The starting design is a 92-residue helical minibinder modelled against a bacterial uracil phosphoribosyltransferase.

Target sequence: MKVHYIGENNSVLNSFIAEIRDKNIQKDSLRFRRNIERIGEILSYELSKELSYSSVYVETPLGKKKMQLSYNDLVLCSILRAGLPLHQGLLNYFDKAENAFISAYRSHTKNKEKFDIVVEYFASPEIENKTLLLADPMLATGKSLVAVYEAIKKKSTPKEIHIIAVIGSKEGVDFIAGNFPENTHLWIAAIDSELNNKGYIIPGLGDAGDLAFGNKL

Starting design: GGEDFRKLLRHVVAQEDMKNAMVILVQLLRILFQHAQGNGKLAYLEMAEAAVEVFEEVQEKFPDEKDTPDYKANEGEFLALKRQVEEYKAAQ

The predicted pose of the binder on its target:
Amino acid sequence: MKVHYIGENNSVLNSFIAEIRDKNIQKDSLRFRRNIERIGEILSYELSKELSYSSVYVETPLGKKKMQLSYNDLVLCSILRAGLPLHQGLLNYFDKAENAFISAYRSHTKNKEKFDIVVEYFASPEIENKTLLLADPMLATGKSLVAVYEAIKKKSTPKEIHIIAVIGSKEGVDFIAGNFPENTHLWIAAIDSELNNKGYIIPGLGDAGDLAFGNKL
Amino acid sequence: GGEDFRKLLRHVVAQEDMKNAMVILVQLLRILFQHAQGNGKLAYLEMAEAAVEVFEEVQEKFPDEKDTPDYKANEGEFLALKRQVEEYKAAQ
Repeated sequence: MKVHYIGENNSVLNSFIAEIRDKNIQKDSLRFRRNIERIGEILSYELSKELSYSSVYVETPLGKKKMQLSYNDLVLCSILRAGLPLHQGLLNYFDKAENAFISAYRSHTKNKEKFDIVVEYFASPEIENKTLLLADPMLATGKSLVAVYEAIKKKSTPKEIHIIAVIGSKEGVDFIAGNFPENTHLWIAAIDSELNNKGYIIPGLGDAGDLAFGNKL
Repeated sequence: GGEDFRKLLRHVVAQEDMKNAMVILVQLLRILFQHAQGNGKLAYLEMAEAAVEVFEEVQEKFPDEKDTPDYKANEGEFLALKRQVEEYKAAQ
């Protein structure tokens, strides 16, 4: 797996990441969703550099220009609800991509330090031989992404896989590296060193779904 | 198709209060309609229509909240998107 740590170098991305982390600024859920969308746009631009391109001629009113354009069949796959703002950012740039949506949840045992991921609903176009963009803003343990990939793999073989995350843990990055094909790409804005015993990224930002949409019932 | 997507949406919003459900559905409806316009694929129009139906189910579930600021704000965005979906469908 190739890891593209986009936040490793200083840019305006730093400001968007700082705002989603800040315990006071993050309380504005509309701004929180907008910042995740902006991060998705930045990650999309960087990801586009690894797509396949071929030559075409573009006719302008003044002549022709030979240009390189991408023909990748993209499927943007997001885990609801937390994935929606990131999905919007990706779609703003990959505006011809197809869309897939997944409902998944943690299933806790009586020992609250253990959980399984259950993929409950999956609404998707055909994924076979297409480029899968798999988006989840928080790459904590990596269990959700692997569970989603295992569910997809039962029915389809994507040609290429790109994973898009906002904040990950070192443990989560290592876990998905061991559970995805070797030629998989990860695009990530920030990597934190720790998980707590509940599987939260430390210092992270908290719960991305709750910050974006409000606490669940 | 559209029935599977309706079941997914109903499941997702079942865990949410009125405000959260409406915010989620409005954002999803924006994504689906933006994509239907860009690609012209009927399947995304059908998914957008499913999102409209589930939003209206949420409105029916919470009739006592219709005068709250959160309901009014989300309803305003929803009605604008619903109108755009209906106009796009009629032009097909």

The binder's first helix lies across target strands carrying Phe101 and Tyr121. The loop that follows reaches the target's Arg81 and C-terminal tail, the second helix runs from target Phe213 past Leu84 to Ala97, and the third meets target Glu98, Asn99 and Phe101. All structures and binding outcomes here are computed, not measured.

Each round swaps binder residues in the current lead, the best design so far.

## Round 1: N20D

Asn20, in the second helix, touches target Phe213 and Gly214 and hydrogen-bonds to the backbone of Gly214 and Asn215. How does aspartate compare?

Result: It scores far below the starting design. Asp20 keeps only the Phe213 contact, probably because a carboxylate cannot donate hydrogen bonds as an amide does.

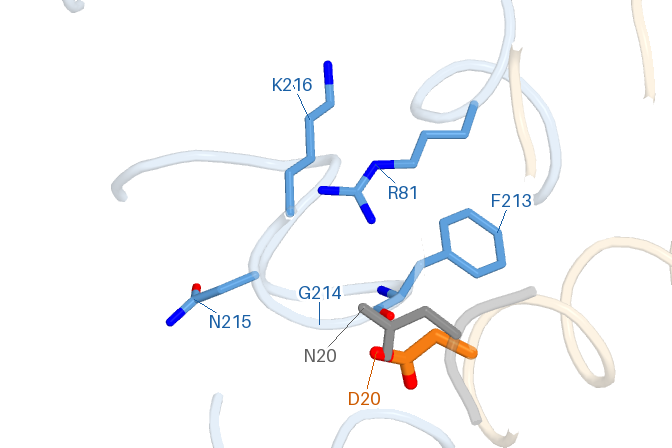
N20D beside target Phe213, Gly214 and Asn215, with the old side chain gray, the new one orange and target residues blue. In every panel, a dashed line is a polar contact in that particular model; the text goes by what most predictions agree on, which may be fewer bonds.

## Round 2: D17P and L28A

Loop residue Asp17 touches target Leu217, while second-helix Leu28 rests against target Leu84 and Phe101. What do proline and alanine do here?

Result: The pair comes out ahead in the prediction and becomes the current lead. Pro17 touches both Lys216 and Leu217 of the target, while Ala28 only grazes Leu84. Proline may steady the loop, though neither swap is tested alone.

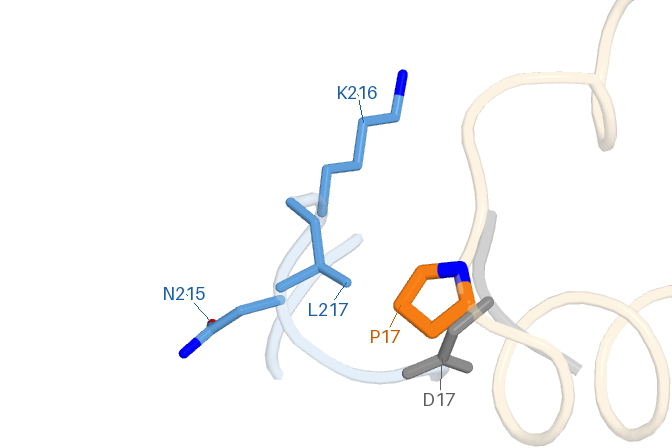
D17P beside target Asn215, Lys216 and Leu217.

## Round 3: N20M

What happens when methionine replaces Asn20, which hydrogen-bonds to the backbone of the target's tail?

Result: The variant scores below the current lead. Met20 touches target Phe213, Gly214 and Lys216, but that packing apparently cannot make up for the lost hydrogen bonds.

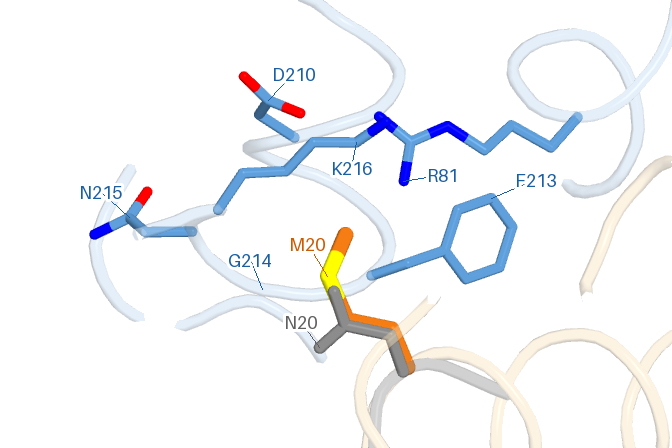
N20M among target Phe213, Gly214, Asn215 and Lys216.

## Round 4: L32V

Leu32, in the second helix, lies against target Phe101. How does the smaller valine fare?

Result: It scores about level, and the current lead stays. Val32 still reaches Phe101, and binder Ile31 now does too, so either hydrophobic residue seems adequate.

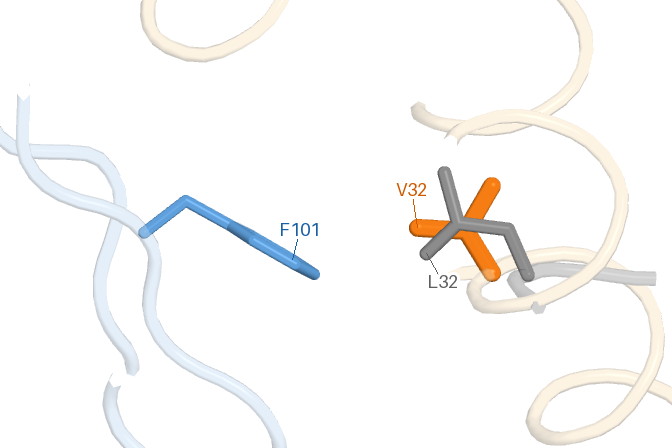
L32V next to target Phe101.

## Round 5: V23F and R30D

On the second helix, Val23 contacts target Arg33 and Phe213, and Arg30 just brushes target Gln88. What follows from phenylalanine and aspartate?

Result: The prediction puts this pair behind. Phe23 keeps Phe213 but loses Arg33, and Asp30 remains at the fringe of Gln88. Either the ring's bulk or the charge reversal could be responsible.

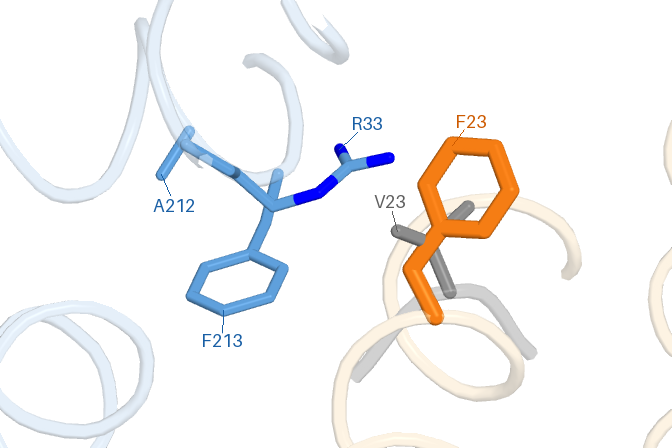
V23F near target Arg33, Ala212 and Phe213.

## Round 6: N20V and N39E

Asn20 bonds to the target's tail, and Asn39, at the other end of the second helix, touches target Lys96. How do valine and glutamate compare?

Result: They score far below the current lead. The variant cannot be placed reliably on the target, so its contacts are unknown. Losing the Asn20 amide is a plausible cause, though Glu39 may contribute.

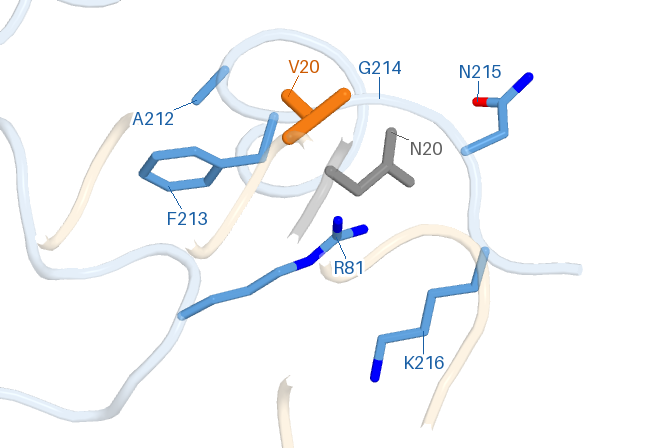
N20V, laid onto the earlier design's pose, near target Phe213, Gly214 and Asn215.

## Round 7: L32V and Y44N

Leu32 touches target Phe101, and third-helix Tyr44 leans on target Glu98. What happens with valine and asparagine together?

Result: This design scores above the current lead and replaces it. Val32 keeps Phe101, and Asn44 hydrogen-bonds to target Asn99. Since L32V alone makes little difference, the gain probably depends on Y44N, whose small amide may suit this polar strand.

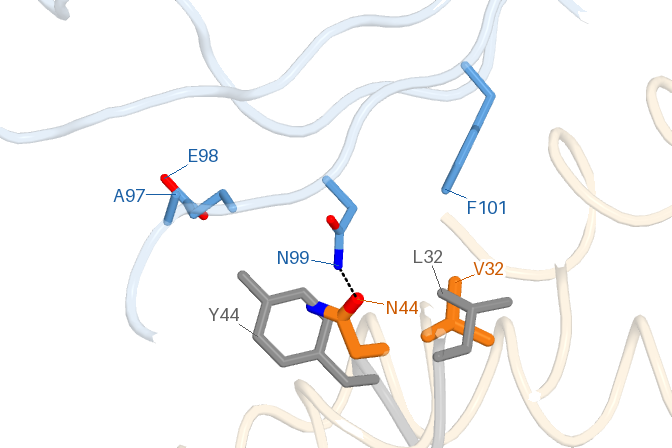
Y44N and L32V with target Glu98, Asn99 and Phe101.

## Round 8: I24V and V32H

Second-helix Ile24 sits against target Arg81 and Phe213, and Val32 against target Phe101. What is the effect of valine at 24 and histidine at 32?

Result: The variant comes out behind in the prediction. Both positions keep their partners, so their contacts do not explain the drop. Elsewhere, binder Pro17 loses target Lys216, and binder Asn39 loses target Asp95 and Lys96.

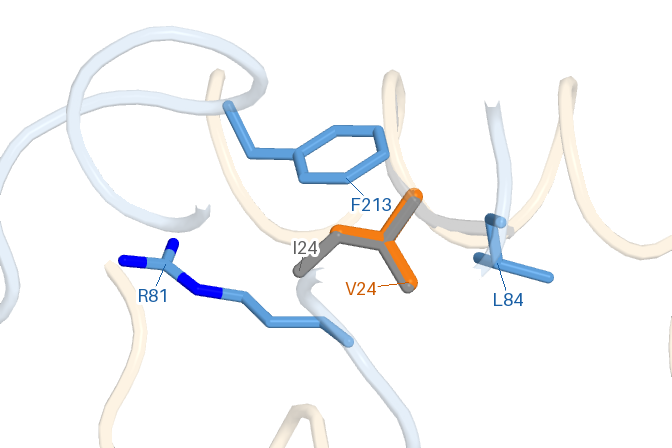
I24V among target Arg81, Leu84 and Phe213.

## Round 9: E16H and I24K

Loop residue Glu16 forms a salt bridge with target Arg81 and touches Lys216, while Ile24 contacts target Arg81 and Phe213. How do histidine and lysine fare?

Result: They come out far behind in the prediction. His16 hydrogen-bonds to Arg81 without a salt bridge, Lys24 keeps the same neighbours, and binder Asn20 loses its bond to target Gly214. Removing a negative charge and adding a positive one beside an arginine is probably unfavorable.

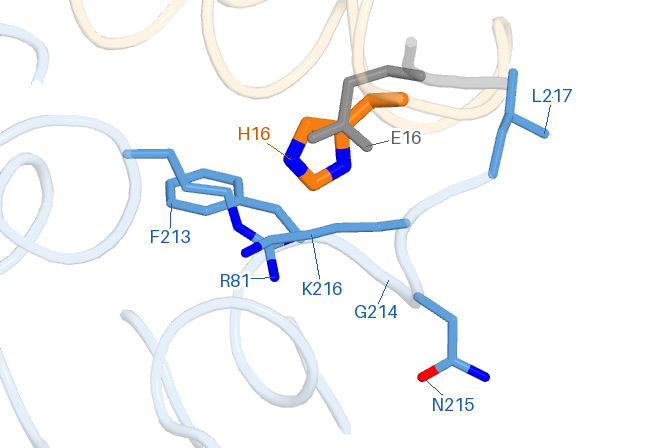
E16H beside target Arg81 and Lys216.

## Round 10: P17M and Q27S

Pro17 rests on target Lys216 and Leu217, and second-helix Gln27 on target Leu84. What do methionine and serine change?

Result: The pair scores below the current lead. Met17 keeps only Leu217, Ser27 hardly reaches target Leu84 or Phe213, and binder Asn20 loses its bond to target Gly214. A looser loop or thinner helix packing could explain it.

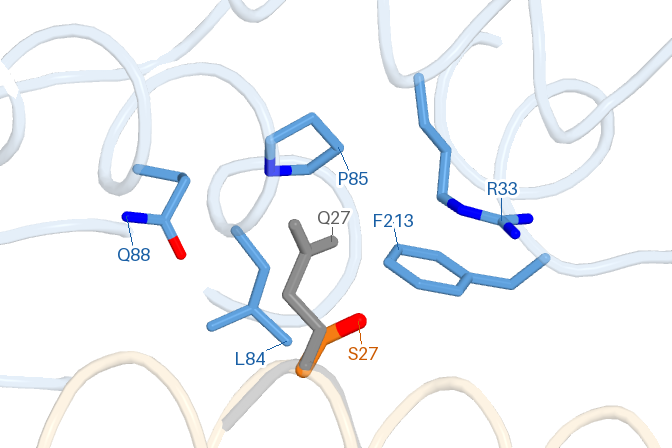
Q27S near target Leu84, Gln88 and Phe213.

## Round 11: E16Q and P17I

Glu16 pairs with target Arg81, and Pro17 meets target Lys216 and Leu217. What happens with glutamine and isoleucine in this loop?

Result: In the prediction, the variant falls behind. Gln16 trades the salt bridge for a hydrogen bond, and neither new residue touches Lys216. The loop may miss the charge, proline's stiffness or both.

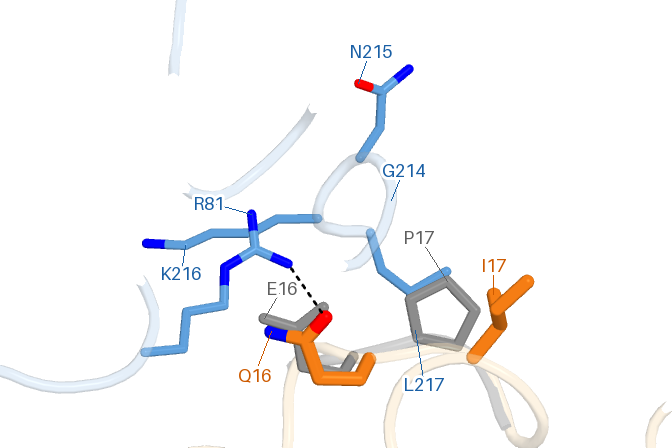
E16Q and P17I with target Arg81, Lys216 and Leu217.

## Round 12: N20L and N39L

Asn20 hydrogen-bonds to the target backbone at Gly214 and Asn215, and Asn39 now does so at Asp95. How does leucine serve at both positions?

Result: The design scores far below the current lead. Leu20 touches target Phe213 and Gly214, and Leu39 touches target Lys96, but the backbone bonds are gone. Similar size seems no substitute for an amide.

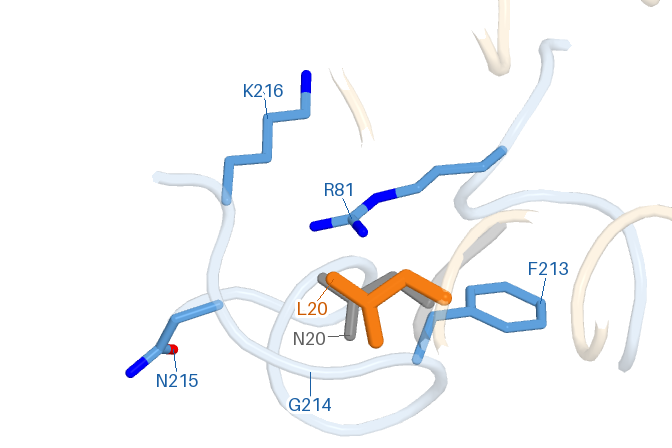
N20L beside target Phe213, Gly214 and Asn215.

## Round 13: D4L and I31K

First-helix Asp4 touches target Ala123, while second-helix Ile31 nestles among target Leu84, His87, Gln88, Leu91 and Phe101. What do leucine and lysine bring?

Result: The prediction places them far behind. Leu4 adds target Phe122, and Lys31 hydrogen-bonds to Gln88 and the Leu84 backbone. Burying a charge in this largely hydrophobic patch probably costs more than those bonds return, although I31K is not tested alone.

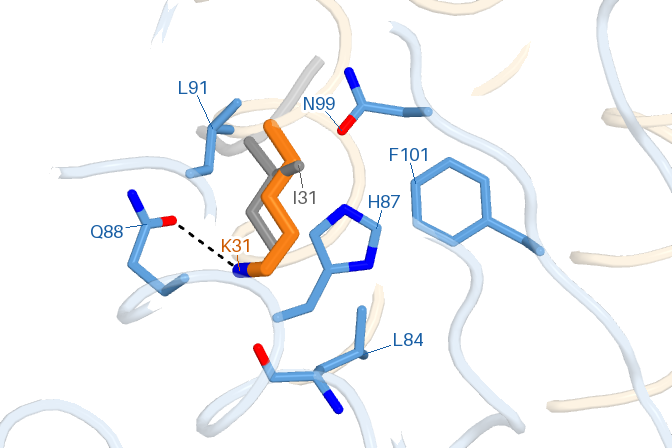
I31K among target Leu84, His87, Gln88, Leu91 and Phe101.

## Round 14: H35A

His35, in the second helix, hydrogen-bonds to the backbone of target Ala97. What happens when it becomes alanine?

Result: The swap comes out ahead in the prediction and is carried forward. Ala35 touches target Leu91, binder Asn39 shifts its bond from target Asp95 to Ala97, and binder Lys41 settles against target Glu98. The smaller side chain may let its neighbours fit better, even though binder Asn44 loses its bond to target Asn99.

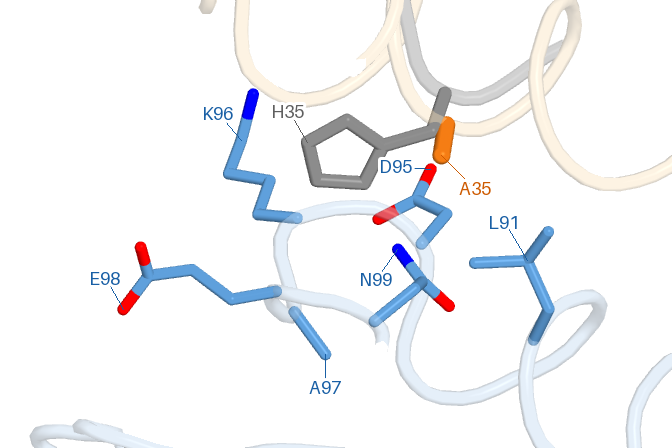
H35A near target Leu91, Ala97 and Glu98.

## Round 15: Q15D

Loop residue Gln15 only skims target Lys216 and Leu217. How does aspartate compare?

Result: The two score about the same, so Gln15 stays. Asp15 forms a salt bridge with Lys216, perhaps too exposed to water to add much.

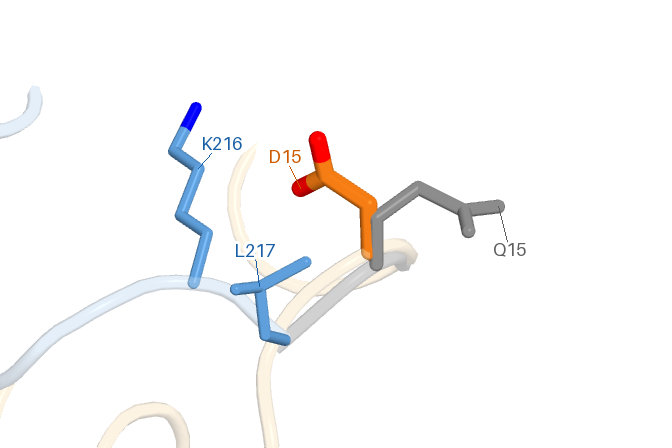
Q15D beside target Lys216 and Leu217.

## Round 16: E16Y and I24R

Glu16 holds its salt bridge to target Arg81, and Ile24 touches target Arg81 and Phe213. What follows from tyrosine and arginine?

Result: This variant scores below the current lead. Tyr16 hydrogen-bonds to Arg81, while Arg24 leaves Arg81 and bonds to the backbone of target Gly214, a bond that binder Asn20 loses. The new bonds seem not to repay the lost ones.

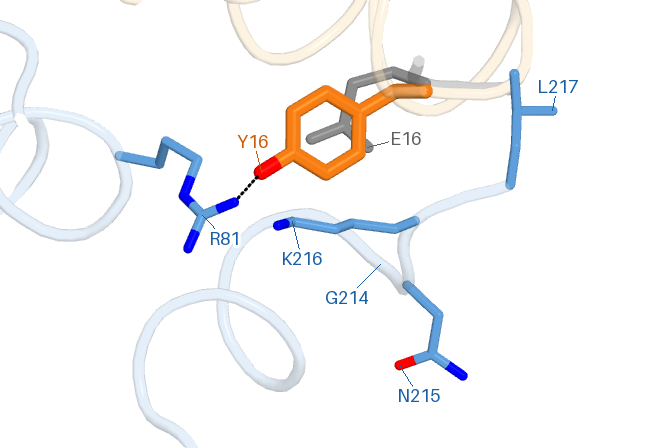
E16Y with target Arg81, Asn215 and Lys216.

## Round 17: F5Y and A28K

First-helix Phe5 lies on target Phe101 and Ala123, and Ala28 grazes target Leu84. How do tyrosine and lysine fare?

Result: They come out behind in the prediction. Tyr5 keeps only Ala123, and Lys28 now meets Phe101. Both bring polar groups toward a hydrophobic surface, so either could be the cause.

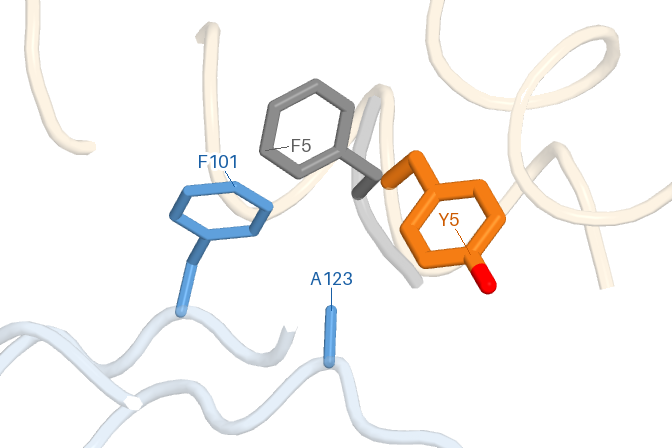
F5Y next to target Phe101 and Ala123.

## The final design

The best design is the one from round 14, carrying D17P, L28A, L32V, H35A and Y44N. It scores far above the start, and its interface is predicted with confidence.

Final design: GGEDFRKLLRHVVAQEPMKNAMVILVQALRIVFQAAQGNGKLANLEMAEAAVEVFEEVQEKFPDEKDTPDYKANEGEFLALKRQVEEYKAAQ

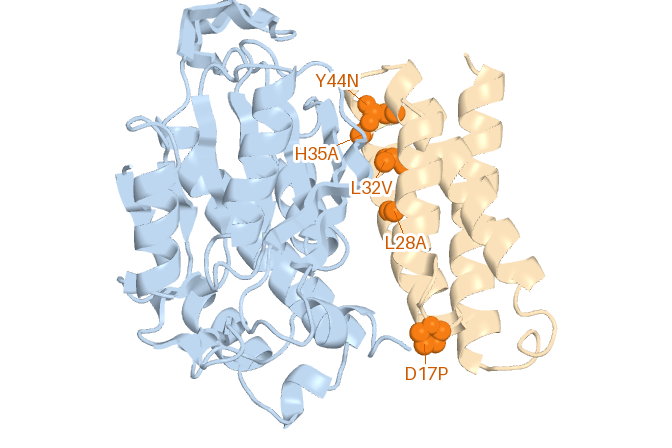
The final complex, with the target pale blue, the binder pale orange and side chains that differ from the start as orange spheres.

## What this target wants

The predictions favor a hydrophobic binder face, with Phe5, Leu8, Ile31, Val32 and Met47 around target Phe101, and Val23 and Ile24 against target Phe213. The clearest polar requirement is binder Asn20, whose amide bonds to the backbone of the target's tail. Paired swaps also support glutamate at binder position 16, facing target Arg81, and proline at 17. Smaller side chains are favored at binder positions 35 and 44, alanine and asparagine respectively, while 15 and 32 tolerate the modest changes tried singly.

The predictions argue against replacing Asn20 and, less certainly because the swaps come in pairs, against positive charge at binder positions 24, 28 or 31. An extra hydrogen bond or salt bridge does not by itself ensure stronger predicted binding.